Biochemist: A phenylalanine sits on a strand of our target, the head-tail adaptor protein from Alphaproteobacteria, and an 89-residue minibinder is modelled across it.

The target is: MARKPKSGAMRERLNFQIRTFVDDSYGNEVSGPFATVFTEPAQLVARAGGEAVQASRLSSVQPYTVWVRSNERTRSVTPAWRIVDARSPREFNIRTASNPDGRNGWIEFLVDDGVAT

The starting binder is: SIRQIIRRLRELFREYERLMRNDRDPRALERFLRRFLEAFRELLRAMRELARARRMSREERRRLIREGARIQKRAIEVLRRLFEALDNQ

Backbone model:
């Protein structure tokens, strides 16, 4: 399990996105593109360890932990949202969101980075 | 129903405009943001269900999807502005 970040470890900038909907002109269900709602400084840590490494090898996804400051923006994020690195095309699917210590200003997202998804 | 949610969001847009013009009290902004996010989540859920609805005519479904998408786009803009306003506190 990744440790809570130190103050200077927030080197990544991540776009937090929601899926939009569009009309496909045929009246069918169409998921539209994701739209960025906000960008947040974050720490992105590759998860290591037996179970996480094994899951990565079996599914071709890379497990990561994302840490952000807890605020009105980041508290609104659910697993239906997506995270995209602001500086690269890396996409992360959110599996869970939690505040592991229950009282401070941090949120932990368990995410997957993989070509399969 | 999606029509009720769209109507609620239109009312929330008007409330947003008043809130941002007159008094930008951070607590009022946070309370509004929570209410707005709930309506927005309901919209997204309702649009997903609407896209799968087969009991509605094609024309009515297309119209509602188009209207909902327009509302969604504006709602995202409102969320961005609310988040910026709270971030500047």
């Amino acid at each position: 399990m990744a440790r809570k970040p130190k103050s200077g470890a927030m080197r990544e900038r991540l776009n937090f996105q929601i899926r939009t909907f569009v009309d496909d002109s045929y009246g069918n269900e169409v998921s539209g593109p994701f739209a960025t709602v906000f960008t947040e400084p974050a720490q992105l840590v590759a998860r290591a360890g037996g179970e996480a490494v094994q899951a990565s090898r079996l599914s071709s996804v890379q497990p990561y932990t994302v840490w952000v400051r807890s605020n009105e923006r980041t508290r609104s994020v659910t697993p239906a949202w997506r995270i995209v690195d602001a500086r690269s095309p890396r996409e992360f699917n959110i599996r869970t969101a939690s505040n592991p210590d229950g009282r401070n200003g941090w949120i932990e997202f368990l995410v997957d980075d993989g070509v399969a998804t | 129903s999606i029509r009720q949610i769209i109507r609620r969001l239109r009312e929330l847009f008007r409330e947003y405009e008043r809130l941002m013009r007159n008094d930008r009290d951070p607590r009022a902004l946070e309370r509004f943001l929570r209410r707005f996010l709930e309506a927005f989540r309901e919209l997204l859920r309702a649009m997903r269900e609407l896209a799968r609805a087969r009991r509605m005519s094609r024309e009515e479904r297309r119209r509602l999807i188009r209207e909902g998408a327009r509302i969604q786009k504006r709602a995202i803009e409102v969320l961005r502005r609310l988040f910026e306003a709270l971030d500047n506190q």

How do they meet?

Structural biologist: The binder's second and third helices cover that phenylalanine, the target's F21, along with its strand neighbours I18 and V37. They also reach a target loop around D23 and a target helix bearing E72 and R73. All structures and outcomes here are computed predictions, untested by experiment. Each round edits the parent, meaning the best binder so far.

Biochemist: Can you tell me whether R61K improves or worsens binding?

Structural biologist: Neither; it is predicted to be neutral, so the parent stays. On helix 3, arginine only grazes the target's G27 and N28, and lysine finds no lasting partner. There seems to be little to lose here.

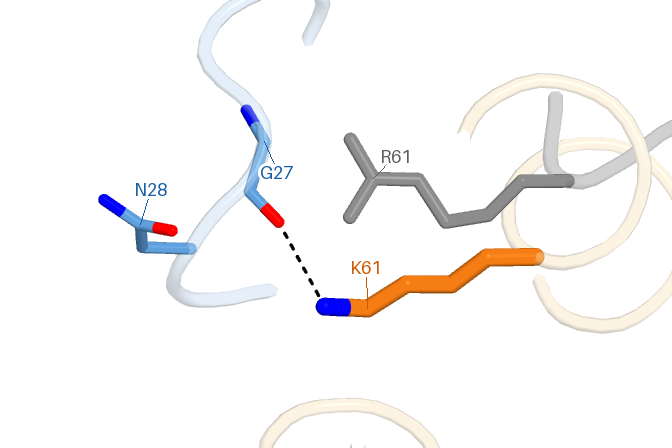
R61K beside target G27 and N28, with the old side chain gray, the new one orange and target residues blue. The close-ups each come from a single predicted structure, whose polar contacts are dashed; a bond that most other predictions lack is treated as absent in the text.

Biochemist: Would ordering E30L give me a better binder?

Structural biologist: No, the prediction is an equivalent binder, and the edit is dropped. The helix 2 glutamate has no stable contact, while leucine rests against the target's E72. That added packing brings no evident benefit.

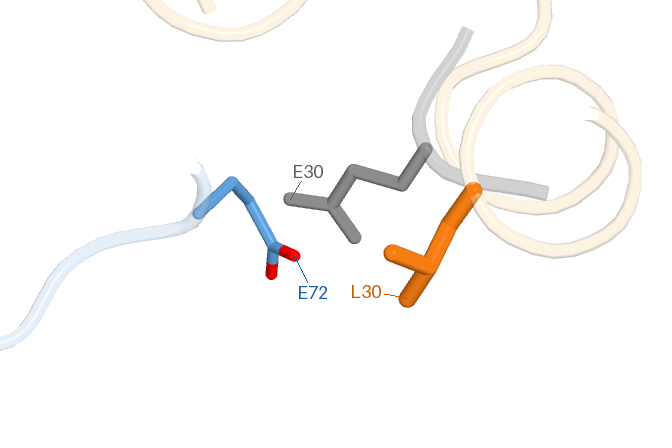
E30L with target E72.

Biochemist: Does R34E raise, lower or preserve binding?

Structural biologist: It preserves predicted binding, and the parent stands. Reversing this helix 2 charge removes a salt bridge to the target's E72 and puts nothing in its place, which suggests the bridge is dispensable.

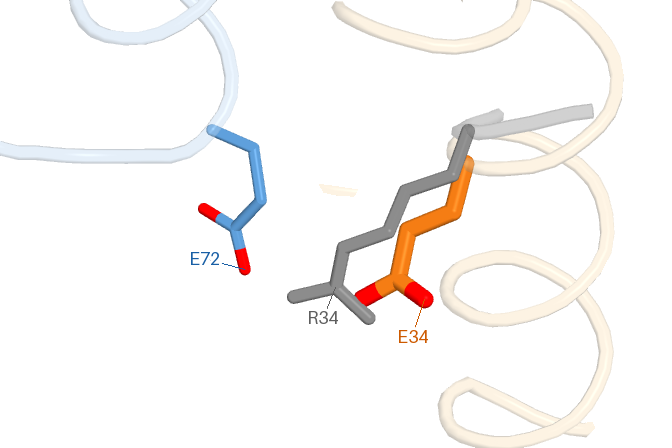
R34E with target E72.

Biochemist: How would you characterise the impact of R41Q on the bound state?

Structural biologist: Its modelled stability is essentially unaltered, so R41 stays. From helix 2, arginine brushes the target's S76, and glutamine brushes both S76 and T78. One marginal polar contact seems as good as another.

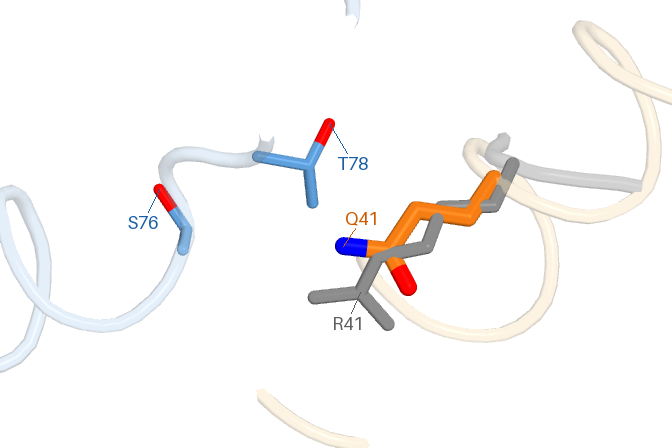
R41Q near target S76 and T78.

Biochemist: Do R34A, R48M and Q72L together improve or worsen binding?

Structural biologist: They greatly worsen predicted binding and are discarded. The variant has no reliable placement. In the parent, R34 pairs with target E72, R48 lies against target F21, and Q72 touches target T20 while hydrogen bonding to the F21 backbone. Leucine's side chain cannot make that bond, a plausible cost, though no edit is isolated.

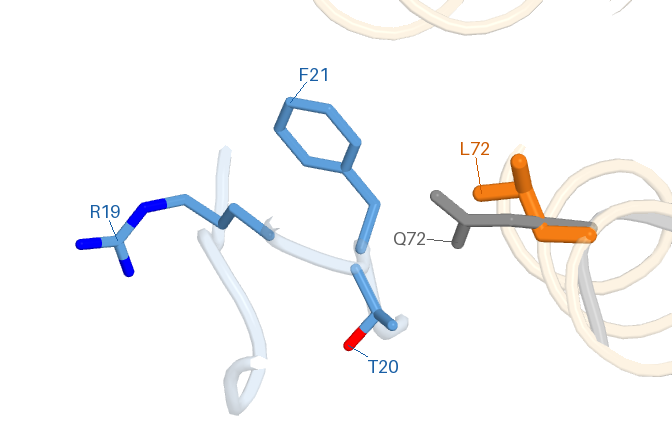
Q72L laid onto the parent's pose, with target R19, T20 and F21.

Biochemist: Would A51M, R62Y and L79R give me a better binder than I have now?

Structural biologist: No, a far worse one is predicted, so the parent stays. The original residues meet the target's E29, G27 and V37, respectively, but the variant cannot be placed with confidence. Putting arginine's charge against the nonpolar V37 may be costly, though the edits cannot be separated here.

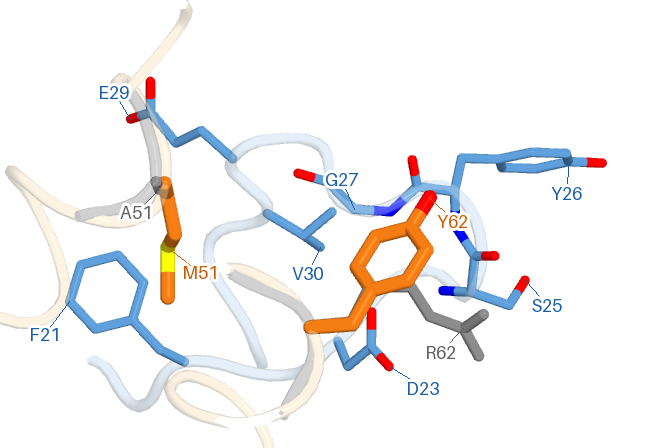
A51M and R62Y laid onto the parent's pose, with target residues including F21, G27 and E29.

Biochemist: Tell me whether A51H raises, lowers or preserves binding.

Structural biologist: It preserves it in the model and is not kept. Alanine on helix 2 touches the target's E29, and histidine reaches F21 as well. There appears to be room for a ring, but no reward for it.

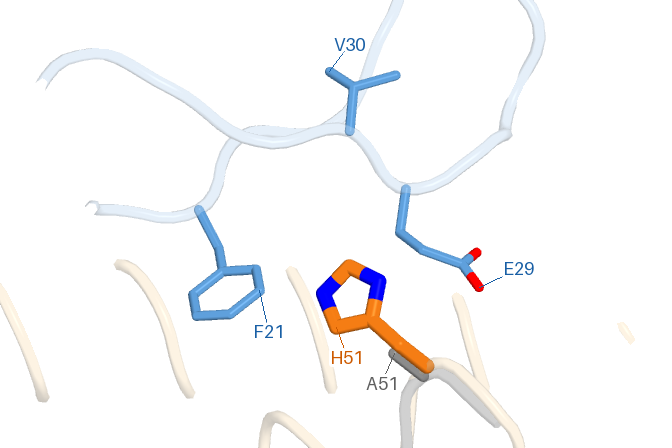
A51H with target F21, E29 and V30, the old binder laid onto the new pose.

Biochemist: What does R34Y do to the bound state?

Structural biologist: It is predicted to destabilise it, so R34 remains. Arginine bridges to the target's E72, whereas the tyrosine variant has no dependable pose. Glutamate loses that bridge harmlessly, so the bulky ring may be the trouble, but the contacts do not show how.

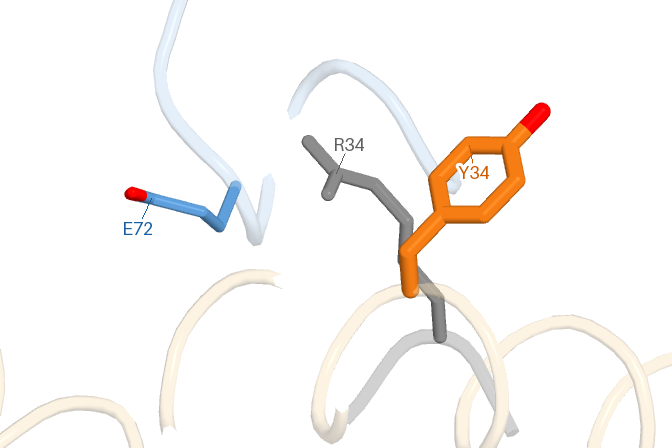
R34Y with target E72.

Biochemist: Can you tell me whether D23P, L44Q and D87E improve or worsen binding?

Structural biologist: They improve predicted binding, and all three enter the parent. The binder's loop position 23 has no steady partner before or after. On helix 2, L44 packs against target I18, while glutamine lightly touches I18, R19 and F21. On helix 3, the salt bridge from D87 to target R73 becomes a glancing contact.

Elsewhere, binder A51 and I65 gain target V30 and binder A69 gains target F21, while binder L79 loses target V37. The helices may be settling differently, but no single edit can take the credit.

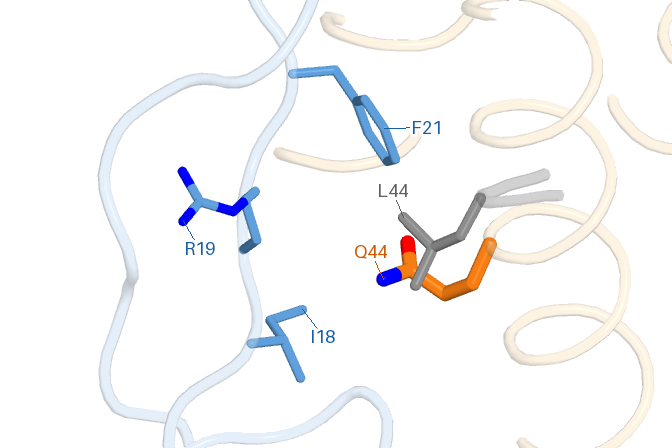
L44Q beside target I18, R19 and F21.

Biochemist: Would ordering R80D give me a better binder?

Structural biologist: No, a far worse one by prediction, and R80 stays. This helix 3 arginine hydrogen bonds to the target's T36 backbone and leans on V37. Aspartate holds neither, probably because it is short and cannot donate that bond. Binder Q72 also shifts its packing from target F21 to I18.

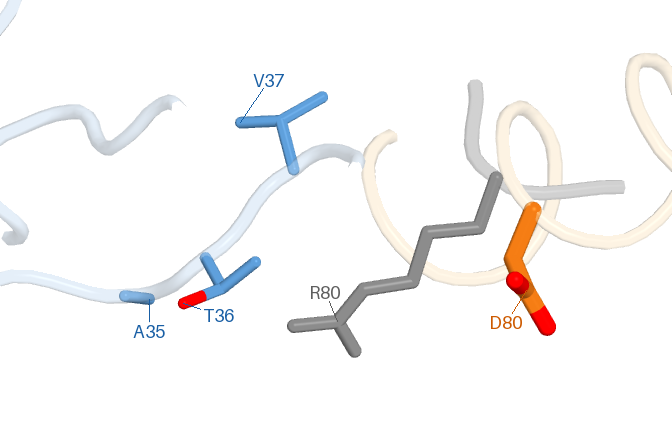
R80D beside target A35, T36 and V37.

Biochemist: Do R58W, R80L and E87W raise, lower or preserve binding?

Structural biologist: They sharply lower expected binding and are dropped. In the parent, R58 skims target Y26 and N28, R80 bonds to the target's T36 backbone, and E87 skims target R73. The variant has no trustworthy pose. Losing the R80 bond would fit the previous round, but either tryptophan could contribute.

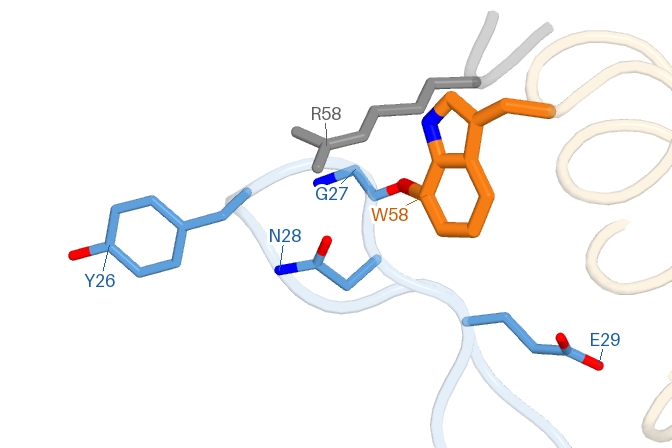
R58W with target Y26, G27, N28 and E29.

Biochemist: How would you characterise the impact of E30K?

Structural biologist: The modelled bound state is stabilised, and K30 is carried forward. Glutamate sits near the like charge of the target's E72, whereas lysine packs against that residue. Leucine also packs there, without benefit in the earlier parent, so the positive charge is the likely advantage.

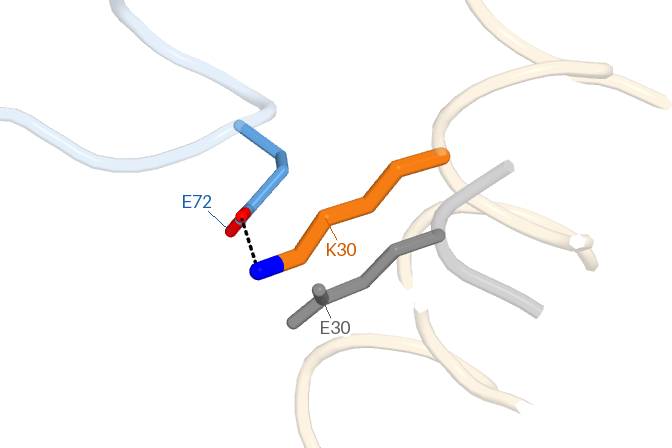
E30K with target E72.

Biochemist: Does R62Y alone improve or worsen binding?

Structural biologist: Neither; it looks neutral in the prediction, and the parent holds. Arginine on helix 3 touches the target's S25 and hydrogen bonds to its backbone. Tyrosine instead lies along D23, S25 and G27 of that loop, so broader packing may offset the lost bond.

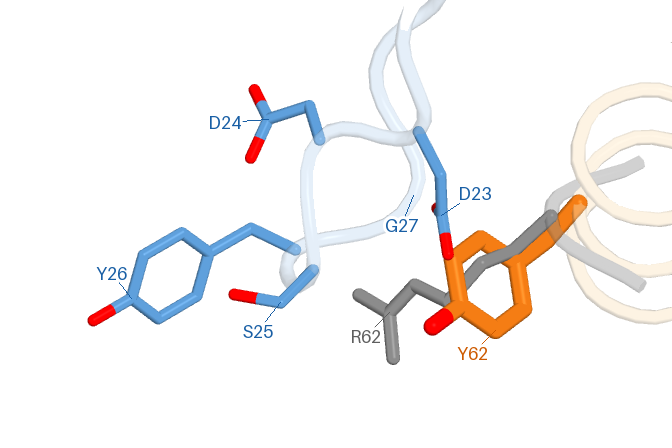
R62Y beside the target's D23 to G27.

Biochemist: Would F40L, Q72L and L79K make a better binder?

Structural biologist: No, a much worse one is expected, and none is kept. The parent's F40 rests on target I18, its L79 grazes target I18 and V37, and its Q72 bonds to the target backbone at R19 and F21. The variant cannot be placed reliably. Lost hydrogen bonds, a smaller hydrophobe and a charge beside nonpolar residues could each matter.

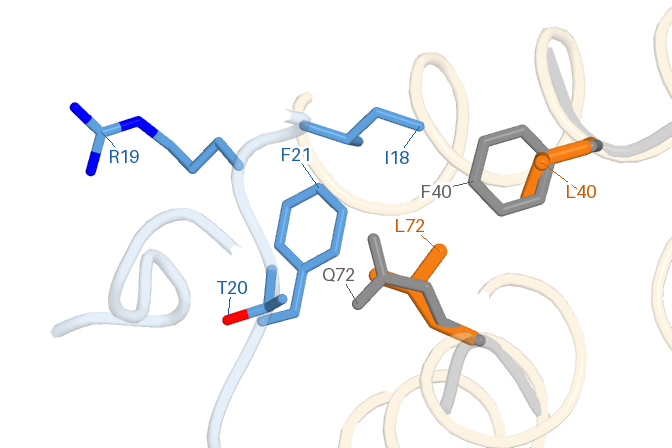
Q72L and F40L laid onto the parent's pose, with target I18 to F21.

Biochemist: Does E87W by itself raise, lower or preserve binding?

Structural biologist: It lowers computed binding, so E87 stays. In the current parent, glutamate forms a salt bridge with the target's R73. Tryptophan still lies against that arginine, but its ring apparently cannot make up for the missing charge pair.

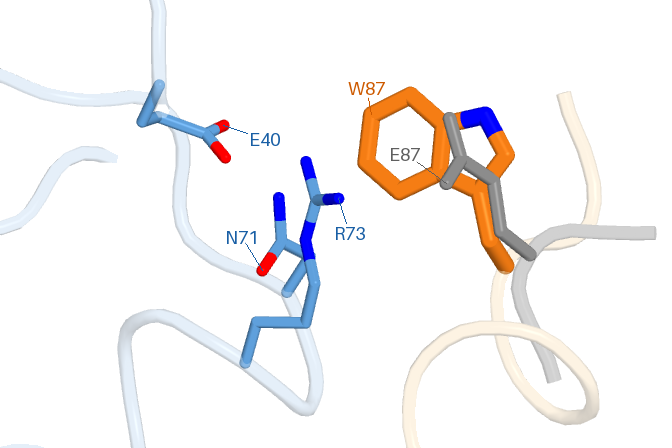
E87W with target E40, N71 and R73.

Biochemist: How do L37F, M47R and E87L affect the bound state?

Structural biologist: It is strongly destabilised in the model, and the parent is unchanged. The original residues meet the target's S76, F21 and R73, respectively, while the variant finds no convincing pose. Phenylalanine might crowd the interface, arginine brings charge to a nonpolar contact, and leucine cannot form a salt bridge. Their shares of the damage are unknown.

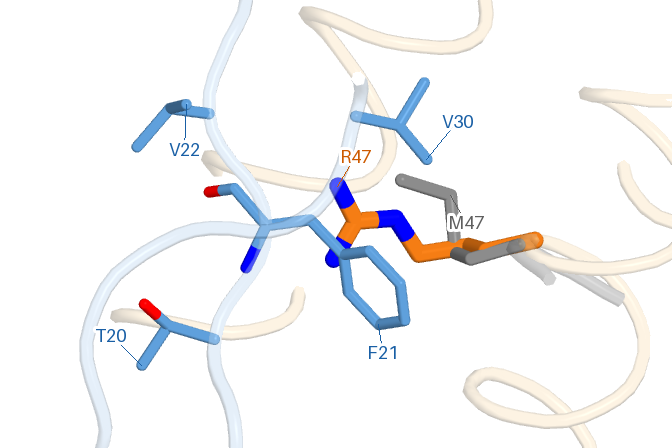
M47R laid onto the parent's pose, with target T20, F21, V22 and V30.

Biochemist: Can you tell me whether A51I improves or worsens binding?

Structural biologist: Neither; predicted binding is about the same, and alanine stays. It touches the target's V30 in this parent, whereas isoleucine touches F21. As with histidine, reaching that ring from here seems to add little.

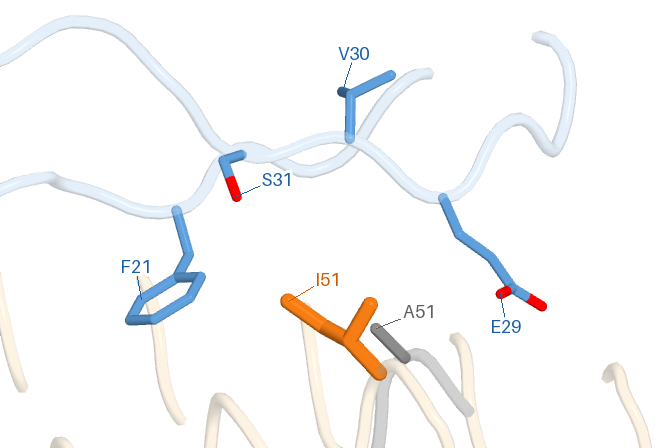
A51I with target F21, E29, V30 and S31.

Biochemist: Would ordering Q72N give me a better binder?

Structural biologist: Yes, a better one is predicted, and it becomes the parent. Glutamine on helix 3 bonds to the target backbone at R19 and F21, and packs against T20 and F21. Asparagine retains just the R19 bond and the F21 packing. Further along, however, binder L79 gains target W81 and binder F83 gains target S76. The shorter amide may let the helix sit more snugly while still holding the strand.

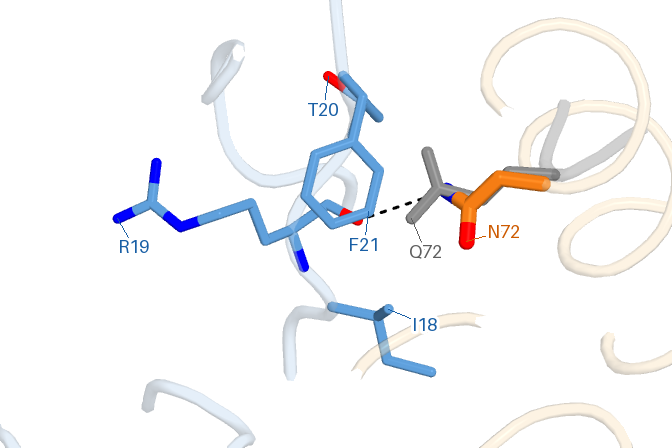
Q72N beside target I18, R19, T20 and F21.

Biochemist: Do K30M, Q44S and I76V raise, lower or preserve binding?

Structural biologist: They lower predicted binding and are not adopted. Methionine still touches target E72 but lacks lysine's charge. Serine keeps contact with target F21 but loses the bond Q44 now makes to the target's R19 backbone. Valine on helix 3 only grazes target I18, where isoleucine packs.

Elsewhere, binder R41 and R61 lose bonds to the target backbone while N72 gains one. Binder A69 moves from target F21 to V22, and binder F83 reaches target W81. With so much changing, no one edit can be blamed.

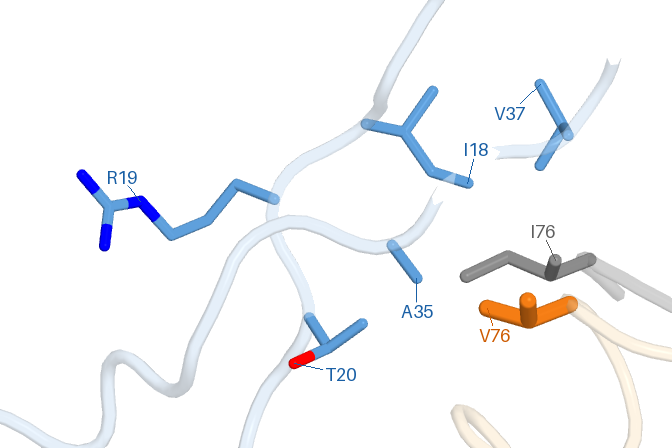
I76V with target I18, R19, T20, A35 and V37.

Biochemist: Which design comes out best overall?

Structural biologist: The one carrying D23P, E30K, L44Q, Q72N and D87E. It is predicted to bind far better than the start, and its interface is modelled with confidence.

Its sequence is: SIRQIIRRLRELFREYERLMRNPRDPRALKRFLRRFLEAFRELQRAMRELARARRMSREERRRLIREGARINKRAIEVLRRLFEALENQ

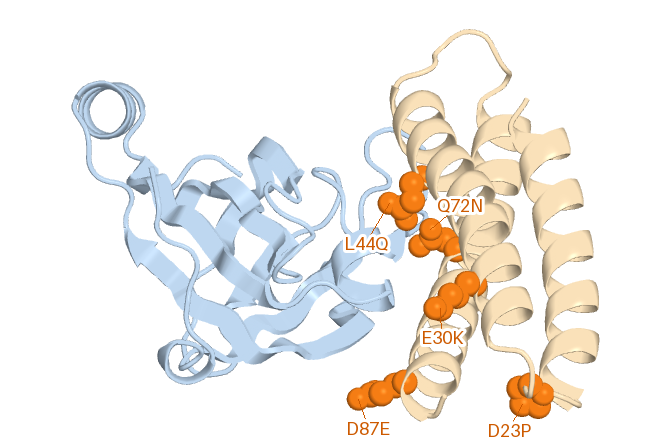
The final complex, with the target pale blue, the binder pale orange and side chains that differ from the start as orange spheres.

Biochemist: So what does this target want from a binder?

Structural biologist: The predictions favour nonpolar cover for its strands: binder F40 and I76 on target I18, binder M47 on target F21, and binder L79 and F83 around target V37. That rests on contacts and combined edits, since none of those positions is changed alone.

They also favour side chains that hydrogen bond to the target's backbone. Binder R80 reaches target T36, and the amides of binder Q44 and N72 reach target R19, with asparagine preferred to glutamine at 72. At the target helix they favour opposite charges, with binder K30 near target E72 and binder E87 paired with target R73.

On the binder, they argue against aspartate at 80, tryptophan at 87 and tyrosine at 34. Less certainly, they disfavour leucine at 72 and positive charges at 47 or 79. Extra bulk at 51 or a ring at 62 is tolerated, but those added contacts bring no predicted gain in binding.